The target is a bacterial HEPN domain-containing protein: MSFNWKLYVDLSDELINHQRTPSLKDAYLRSAISRSYYGVFCIARDPLIYETVYDSKVESHKEVREHYNSAVTRKERQIGTKLSRLWAERKAADYDTDATFDDERARTAHKMAVDTINLLEELSTPKKK

The starting design is a 76-residue minibinder: MSLKEEIIKEAAKIAKEGAKVLEEMEDKGDYTKEFLELARVNRKMQAIIKNPKKFNEEKAVEALEEAIEIIEKILQ

In silico complex, binder last:
Amino acid sequence: MSFNWKLYVDLSDELINHQRTPSLKDAYLRSAISRSYYGVFCIARDPLIYETVYDSKVESHKEVREHYNSAVTRKERQIGTKLSRLWAERKAADYDTDATFDDERARTAHKMAVDTINLLEELSTPKKK
Amino acid sequence: MSLKEEIIKEAAKIAKEGAKVLEEMEDKGDYTKEFLELARVNRKMQAIIKNPKKFNEEKAVEALEEAIEIIEKILQ
Repeated sequence: MSFNWKLYVDLSDELINHQRTPSLKDAYLRSAISRSYYGVFCIARDPLIYETVYDSKVESHKEVREHYNSAVTRKERQIGTKLSRLWAERKAADYDTDATFDDERARTAHKMAVDTINLLEELSTPKKK
Repeated sequence: MSLKEEIIKEAAKIAKEGAKVLEEMEDKGDYTKEFLELARVNRKMQAIIKNPKKFNEEKAVEALEEAIEIIEKILQ
């Protein structure tokens, strides 16, 4: 059985809402943002690597963003915009020691991740005729 | 012309037609099974065009055949 990438987004919600160790607050919030991005990234990446005309099944973060940002359909381009915003937040959370994070910033990233997953599910679940 | 060059030429032709049909369906809000199938195969056409040195010829031919069938189904 394969790992459900939505669990990373669910974990983000837990990290925001159930901070059992107050001295770790910044780590909880940064981890929540990071998991929001990675959950969405993996869900967005999987269609590109499993139904590819290439021999390689690897797509980088940049390649995934570029695919959706340059896609023919508007729905895919909407996904690209949100994925790019989440990627930028993840870079801040993972690497910017001077960035400040609060509950709202982490929750905004989580909501955007949920919204992006909904758009991705719309691309895999046909609308009733 | 080589097989690889023919594959790229056909992929570009199909990608253009597919993009037109996808735009028309999206303008109507038609996110049906047919829309999703065409978007999926059009993605494969774009991959052939974008990286002509990287595609597997057998997979590309299969993708071309699939794309033609899907477009014909939609337009009938």

The binder's first helix meets target residues Val72 to Lys75. Its second helix reaches target Glu51, His67, Glu76 and Leu123 to Pro126, and the following loop lies against target Val53 to Asp55. All structures and binding effects here are computed, not measured. Each variant carries binder mutations and is compared with the template, the best design so far.

## Variant 1

Mutating Arg40 to Phe and Ala47 to Thr greatly diminishes predicted binding. Phe40 still touches target Glu51 but cannot form arginine's salt bridge. Thr47 adds contact with target Val53 but loses the backbone hydrogen bond to target Tyr54. Either loss could matter.

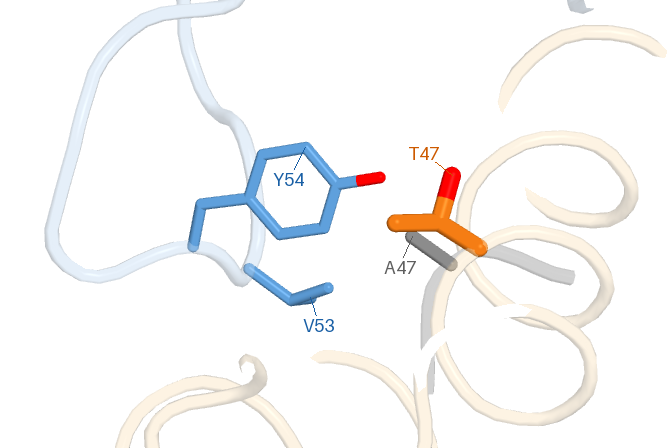
Ala47 to Thr beside target Val53 and Tyr54, with the old side chain gray, the new one orange and target residues blue. These views use one predicted model apiece and draw its polar contacts as dashes; the text goes by what most predictions agree on, which may be fewer bonds.

## Variant 2

The predicted grip of the Thr32 to Ser, Lys54 to Arg variant tightens. Ser32 keeps the contact with target Lys129. Arg54 stays against target Tyr54 and adds hydrogen bonds to target Ser56 and the Val58 backbone, plus a salt bridge to target Glu59. Arginine's ability to engage several partners plausibly explains the gain. Both mutations enter the template.

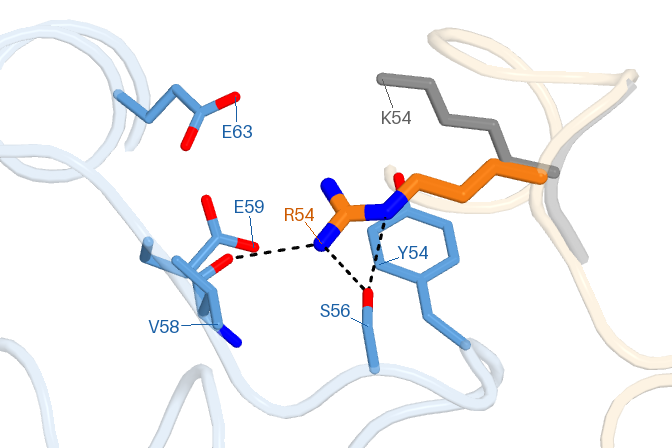
Lys54 to Arg among target Tyr54, Ser56, Val58 and Glu59.

## Variant 3

Consider Lys44 to Arg with Asn56 to Arg: the pair hurts predicted binding. Arg56 trades a hydrogen bond to target Asp55 for a salt bridge, while position 44 loses its packing and salt bridge with target Glu51. The new charge pair apparently fails to compensate.

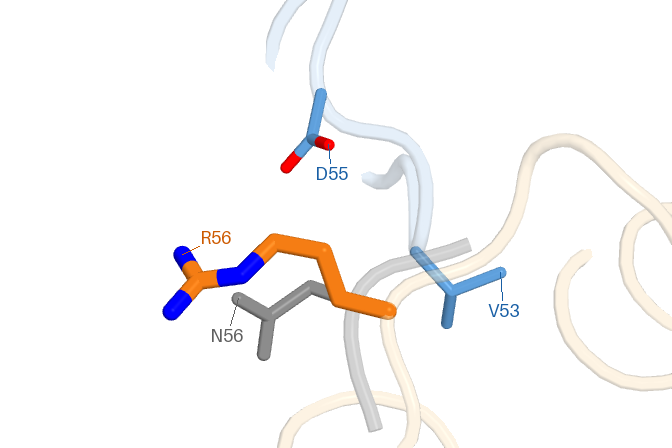
Asn56 to Arg beside target Val53 and Asp55.

## Variant 4

With Arg43 to Met and Arg54 to Tyr, the binder is predicted to grip far worse. It cannot be placed reliably, so its new contacts are unknown. Neither neutral replacement can supply the former salt bridges to target Glu76 and Glu59.

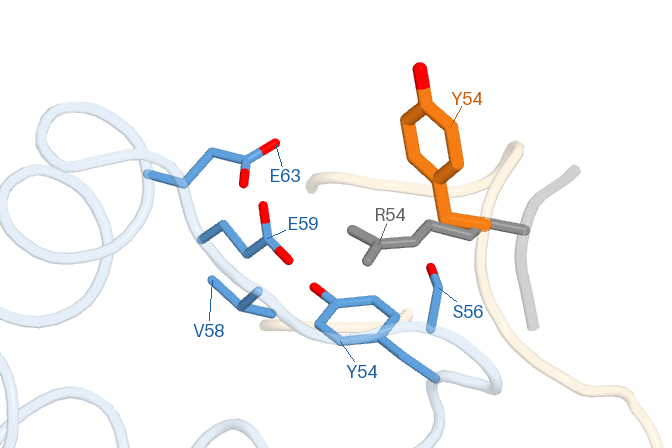
Arg54 to Tyr near target Tyr54, Ser56 and Glu59.

## Variant 5

Modeling suggests that, upon mutating Lys44 to Glu and Arg54 to His, the binder loses much of its affinity. Glu44 hydrogen-bonds to target Thr52 but gives up the salt bridge to target Glu51, which may now repel it. His54 only grazes target Val53 and Tyr54, losing arginine's polar network.

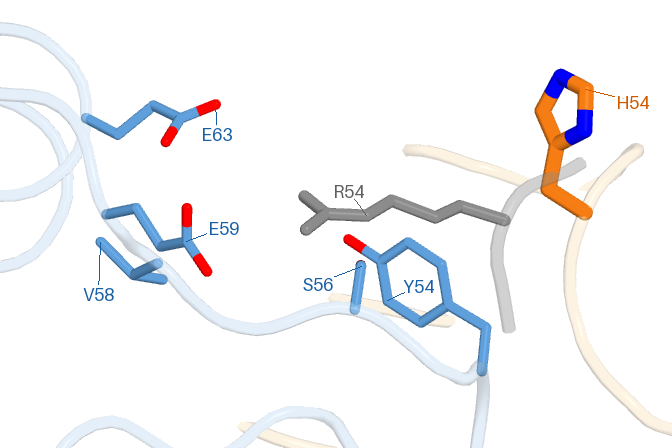
Arg54 to His near target Tyr54, Ser56 and Glu59.

## Variant 6

Mutating Leu36 to Gln and Arg54 to Asn sharply diminishes computed binding. Leucine lies along target Leu123 to Pro126, whereas polar glutamine meets only Glu122 and Leu123, hydrogen-bonding to the Glu122 backbone. The short Asn54 retains only the packing against target Tyr54.

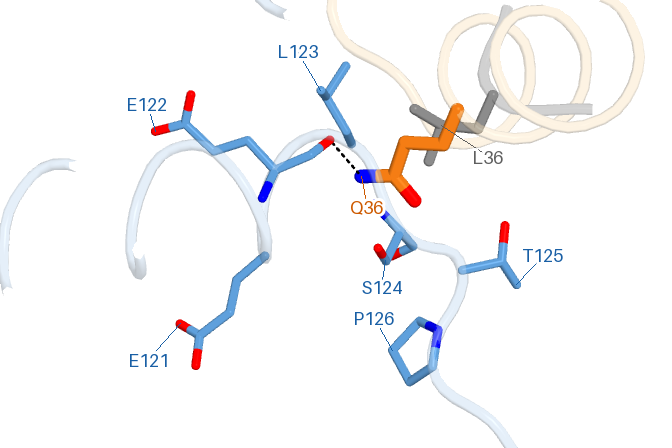
Leu36 to Gln beside target Glu121 through Pro126.

## Variant 7

The modeled grip of the Lys28 to Ala, Ala39 to Leu variant tightens. Position 28 makes no lasting contact in either form. Leu39 reaches target Glu76 and Leu123, which alanine does not, so filling this space is the likelier cause. Both mutations are carried forward.

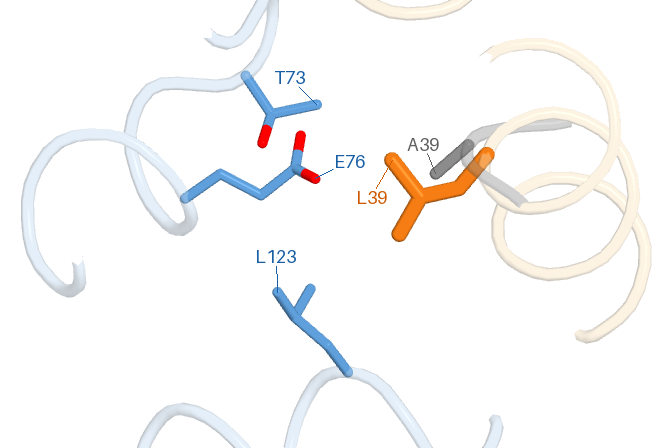
Ala39 to Leu among target Thr73, Glu76 and Leu123.

## Variant 8

Next come Ile48 to Met and Ala60 to Asp, which badly hurt predicted binding. Both positions lose their faint contact with target Val53. Elsewhere, binder Ala47, Arg54 and Phe55 lose interactions with target Tyr54, Glu63 and Val53, respectively, suggesting an indirect disturbance of this region.

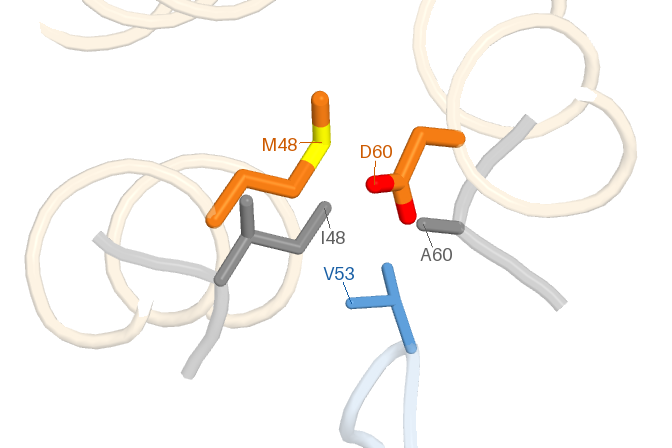
Ile48 to Met and Ala60 to Asp near target Val53.

## Variant 9

With Glu26 to Leu and Asp27 to Asn, the binder is expected to grip far worse. Leu26 only brushes target Thr73, losing hydrogen bonds to the target backbone at Arg74 and Lys75. Asn27 loses the salt bridge to that arginine. This basic patch seems to need acidic partners.

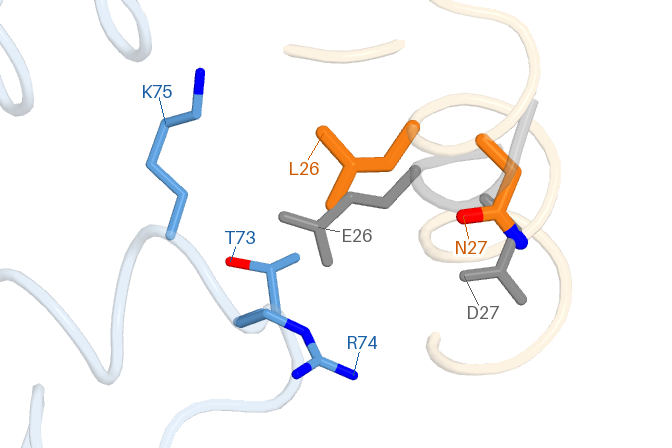
Glu26 to Leu and Asp27 to Asn beside target Thr73, Arg74 and Lys75.

## Variant 10

Modeling suggests that Leu39 to Ser with Arg43 to Lys costs the binder much of its affinity. Ser39 replaces packing against target Glu76 and Leu123 with a hydrogen bond to Glu76. Lys43 preserves the contacts with target His67 and Glu76, making the missing leucine bulk the likelier cause.

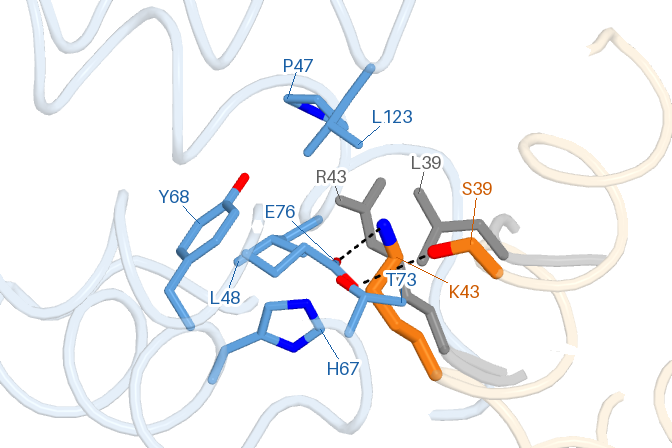
Leu39 to Ser and Arg43 to Lys among target His67, Glu76 and Leu123.

## Variant 11

Mutating Ala19 to Met and Ala47 to Trp diminishes predicted binding. Met19 still touches target Val72. Trp47 keeps alanine's interactions with target Tyr54 and also reaches target Leu48, Glu51 and Thr52. These contacts do not explain the decline.

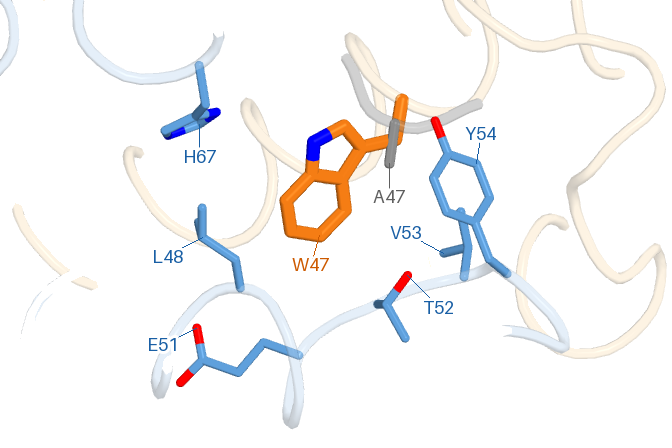
Ala47 to Trp among target Leu48, Glu51, Thr52 and Tyr54.

## Variant 12

The computed grip of the Leu36 to Gly, Asn56 to Arg variant loosens. Glycine forfeits nearly all packing along target Leu123 to Pro126 and may destabilize its helix. Arg56 again pairs with target Asp55, while binder Lys59 loses its hydrogen bond to the target Tyr54 backbone.

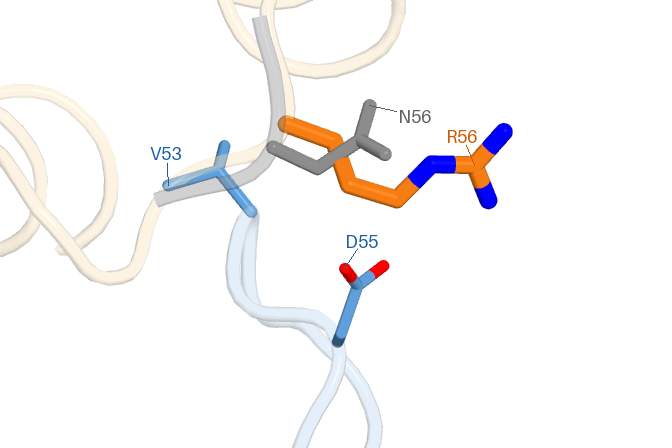
Asn56 to Arg next to target Val53 and Asp55.

## Variant 13

Consider Asn51 to Phe with Asn56 to Phe: together they hurt modeled binding. Both rings rest against target Tyr54, but position 51 loses its hydrogen bond to that residue, and position 56 loses those to target Val53 and Asp55. Aromatic packing appears a poor substitute here.

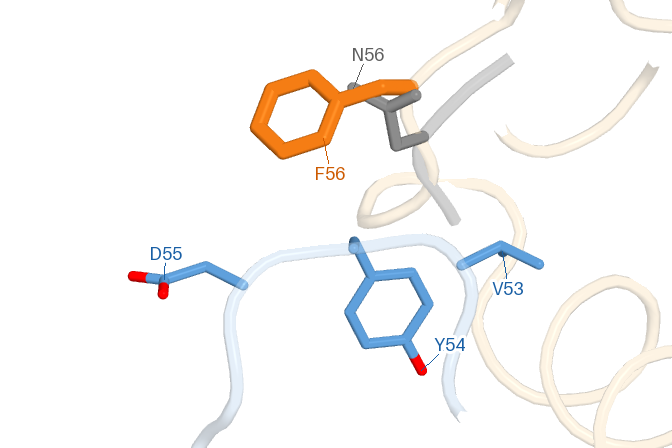
Asn56 to Phe beside target Val53, Tyr54 and Asp55.

## Variant 14

With Ala19 to Thr and Glu26 to Asp, the binder is predicted to grip worse. Thr19 maintains contact with target Val72. Asp26 keeps the hydrogen bond to the target Arg74 backbone but no longer packs against that residue or bonds to target Lys75. Reach may therefore matter alongside charge.

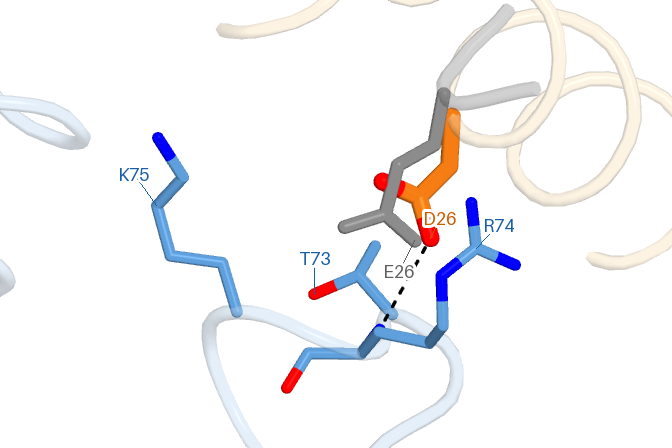
Glu26 to Asp beside target Thr73, Arg74 and Lys75.

## Variant 15

Modeling suggests that, upon mutating Leu36 to Ile and Ala47 to Met, the binder gains affinity. Ile36 covers the same target residues as leucine. Met47 keeps the backbone hydrogen bond to target Tyr54 and extends its packing to target Leu48, Thr52 and Val53. Flexible methionine may fit better than branched threonine or rigid tryptophan, though none is tested alone. Both mutations join the template.

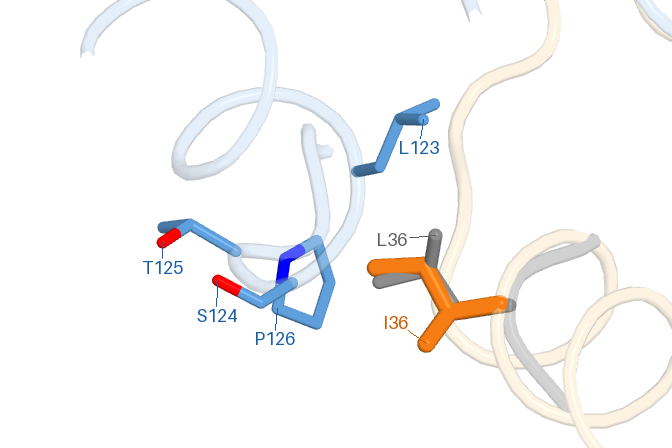
Leu36 to Ile along target Leu123 through Pro126.

## Variant 16

Mutating Asp27 to Tyr and Phe35 to Tyr diminishes expected binding. Tyr27 loses the salt bridge to target Arg74, and neighboring binder Glu26 loses part of its hold. Tyr35 only skims target Thr73 and Leu123, whereas phenylalanine rests against Thr73.

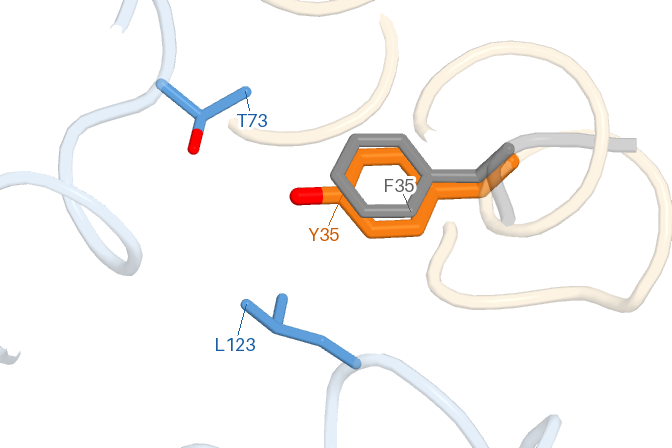
Phe35 to Tyr near target Thr73 and Leu123.

## Variant 17

The predicted grip of the Lys50 to Arg, Ala60 to Ser variant neither tightens nor loosens appreciably. Arg50 keeps the hydrogen bond to target Ser70 and adds one to target His67, without evident benefit. Ser60, like alanine, scarcely meets target Val53. The template is unchanged.

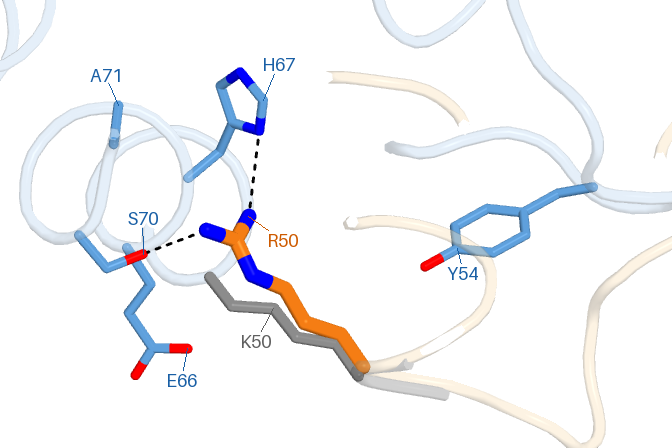
Lys50 to Arg beside target His67 and Ser70.

## Variant 18

With Glu26 to Lys and Ile48 to Val, the binder is predicted to grip far worse, and no reliable bound arrangement emerges. Ile48 only grazes target Val53 in the template, whereas Glu26 engages target Arg74 and Lys75. Repulsion between those residues and the new lysine is a plausible cause.

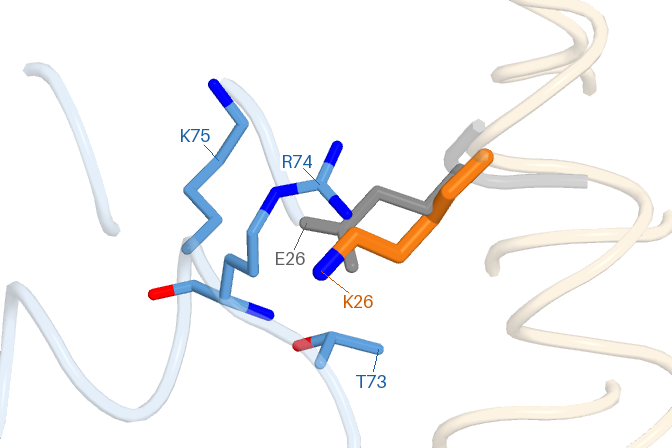
Glu26 to Lys, overlaid on the template's pose, beside target Thr73, Arg74 and Lys75.

## Final design

The best design overall is variant 15: MSLKEEIIKEAAKIAKEGAKVLEEMEDAGDYSKEFIELLRVNRKMQMIIKNPKRFNEEKAVEALEEAIEIIEKILQ

It carries Lys28 to Ala, Thr32 to Ser, Leu36 to Ile, Ala39 to Leu, Ala47 to Met and Lys54 to Arg. Its predicted binding is far better than the starting design's, and its interface is modeled with confidence.

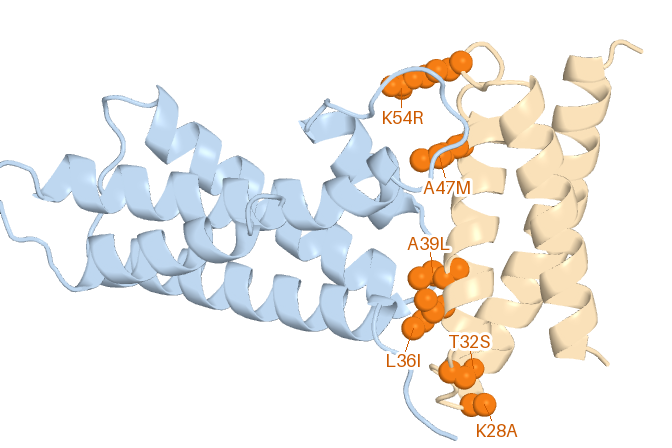
The final complex, with the target pale blue, the binder pale orange and side chains that differ from the start as orange spheres.

## What the target favors

Because mutations come in pairs, preferences at single positions are inferences. The predictions favor complementary charges: binder Glu26 and Asp27 against target Arg74 and Lys75, and basic residues at binder positions 40, 43 and 44 near target Glu51 and Glu76. Binder position 54 does best as arginine, which in the final model packs against target Tyr54, hydrogen-bonds to target Ser56 and the Lys57 backbone, and pairs with target Glu63. Binder Asn51 and Asn56 supply hydrogen bonds along target Val53 to Asp55.

The predictions also favor fitted hydrophobic side chains on the binder's second helix: Phe35 against target Thr73, isoleucine or leucine at 36 along target Leu123 to Pro126, Leu39 against target Glu76 and Leu123, and Met47 against target Leu48 and Thr52 to Tyr54.

They disfavor neutralizing or reversing the interface charges, shortening binder Glu26, placing small or polar residues at binder positions 36 and 39, and exchanging the loop asparagines for aromatic rings. Extra contacts alone, as with binder Trp47 or Arg50, do not ensure better predicted binding.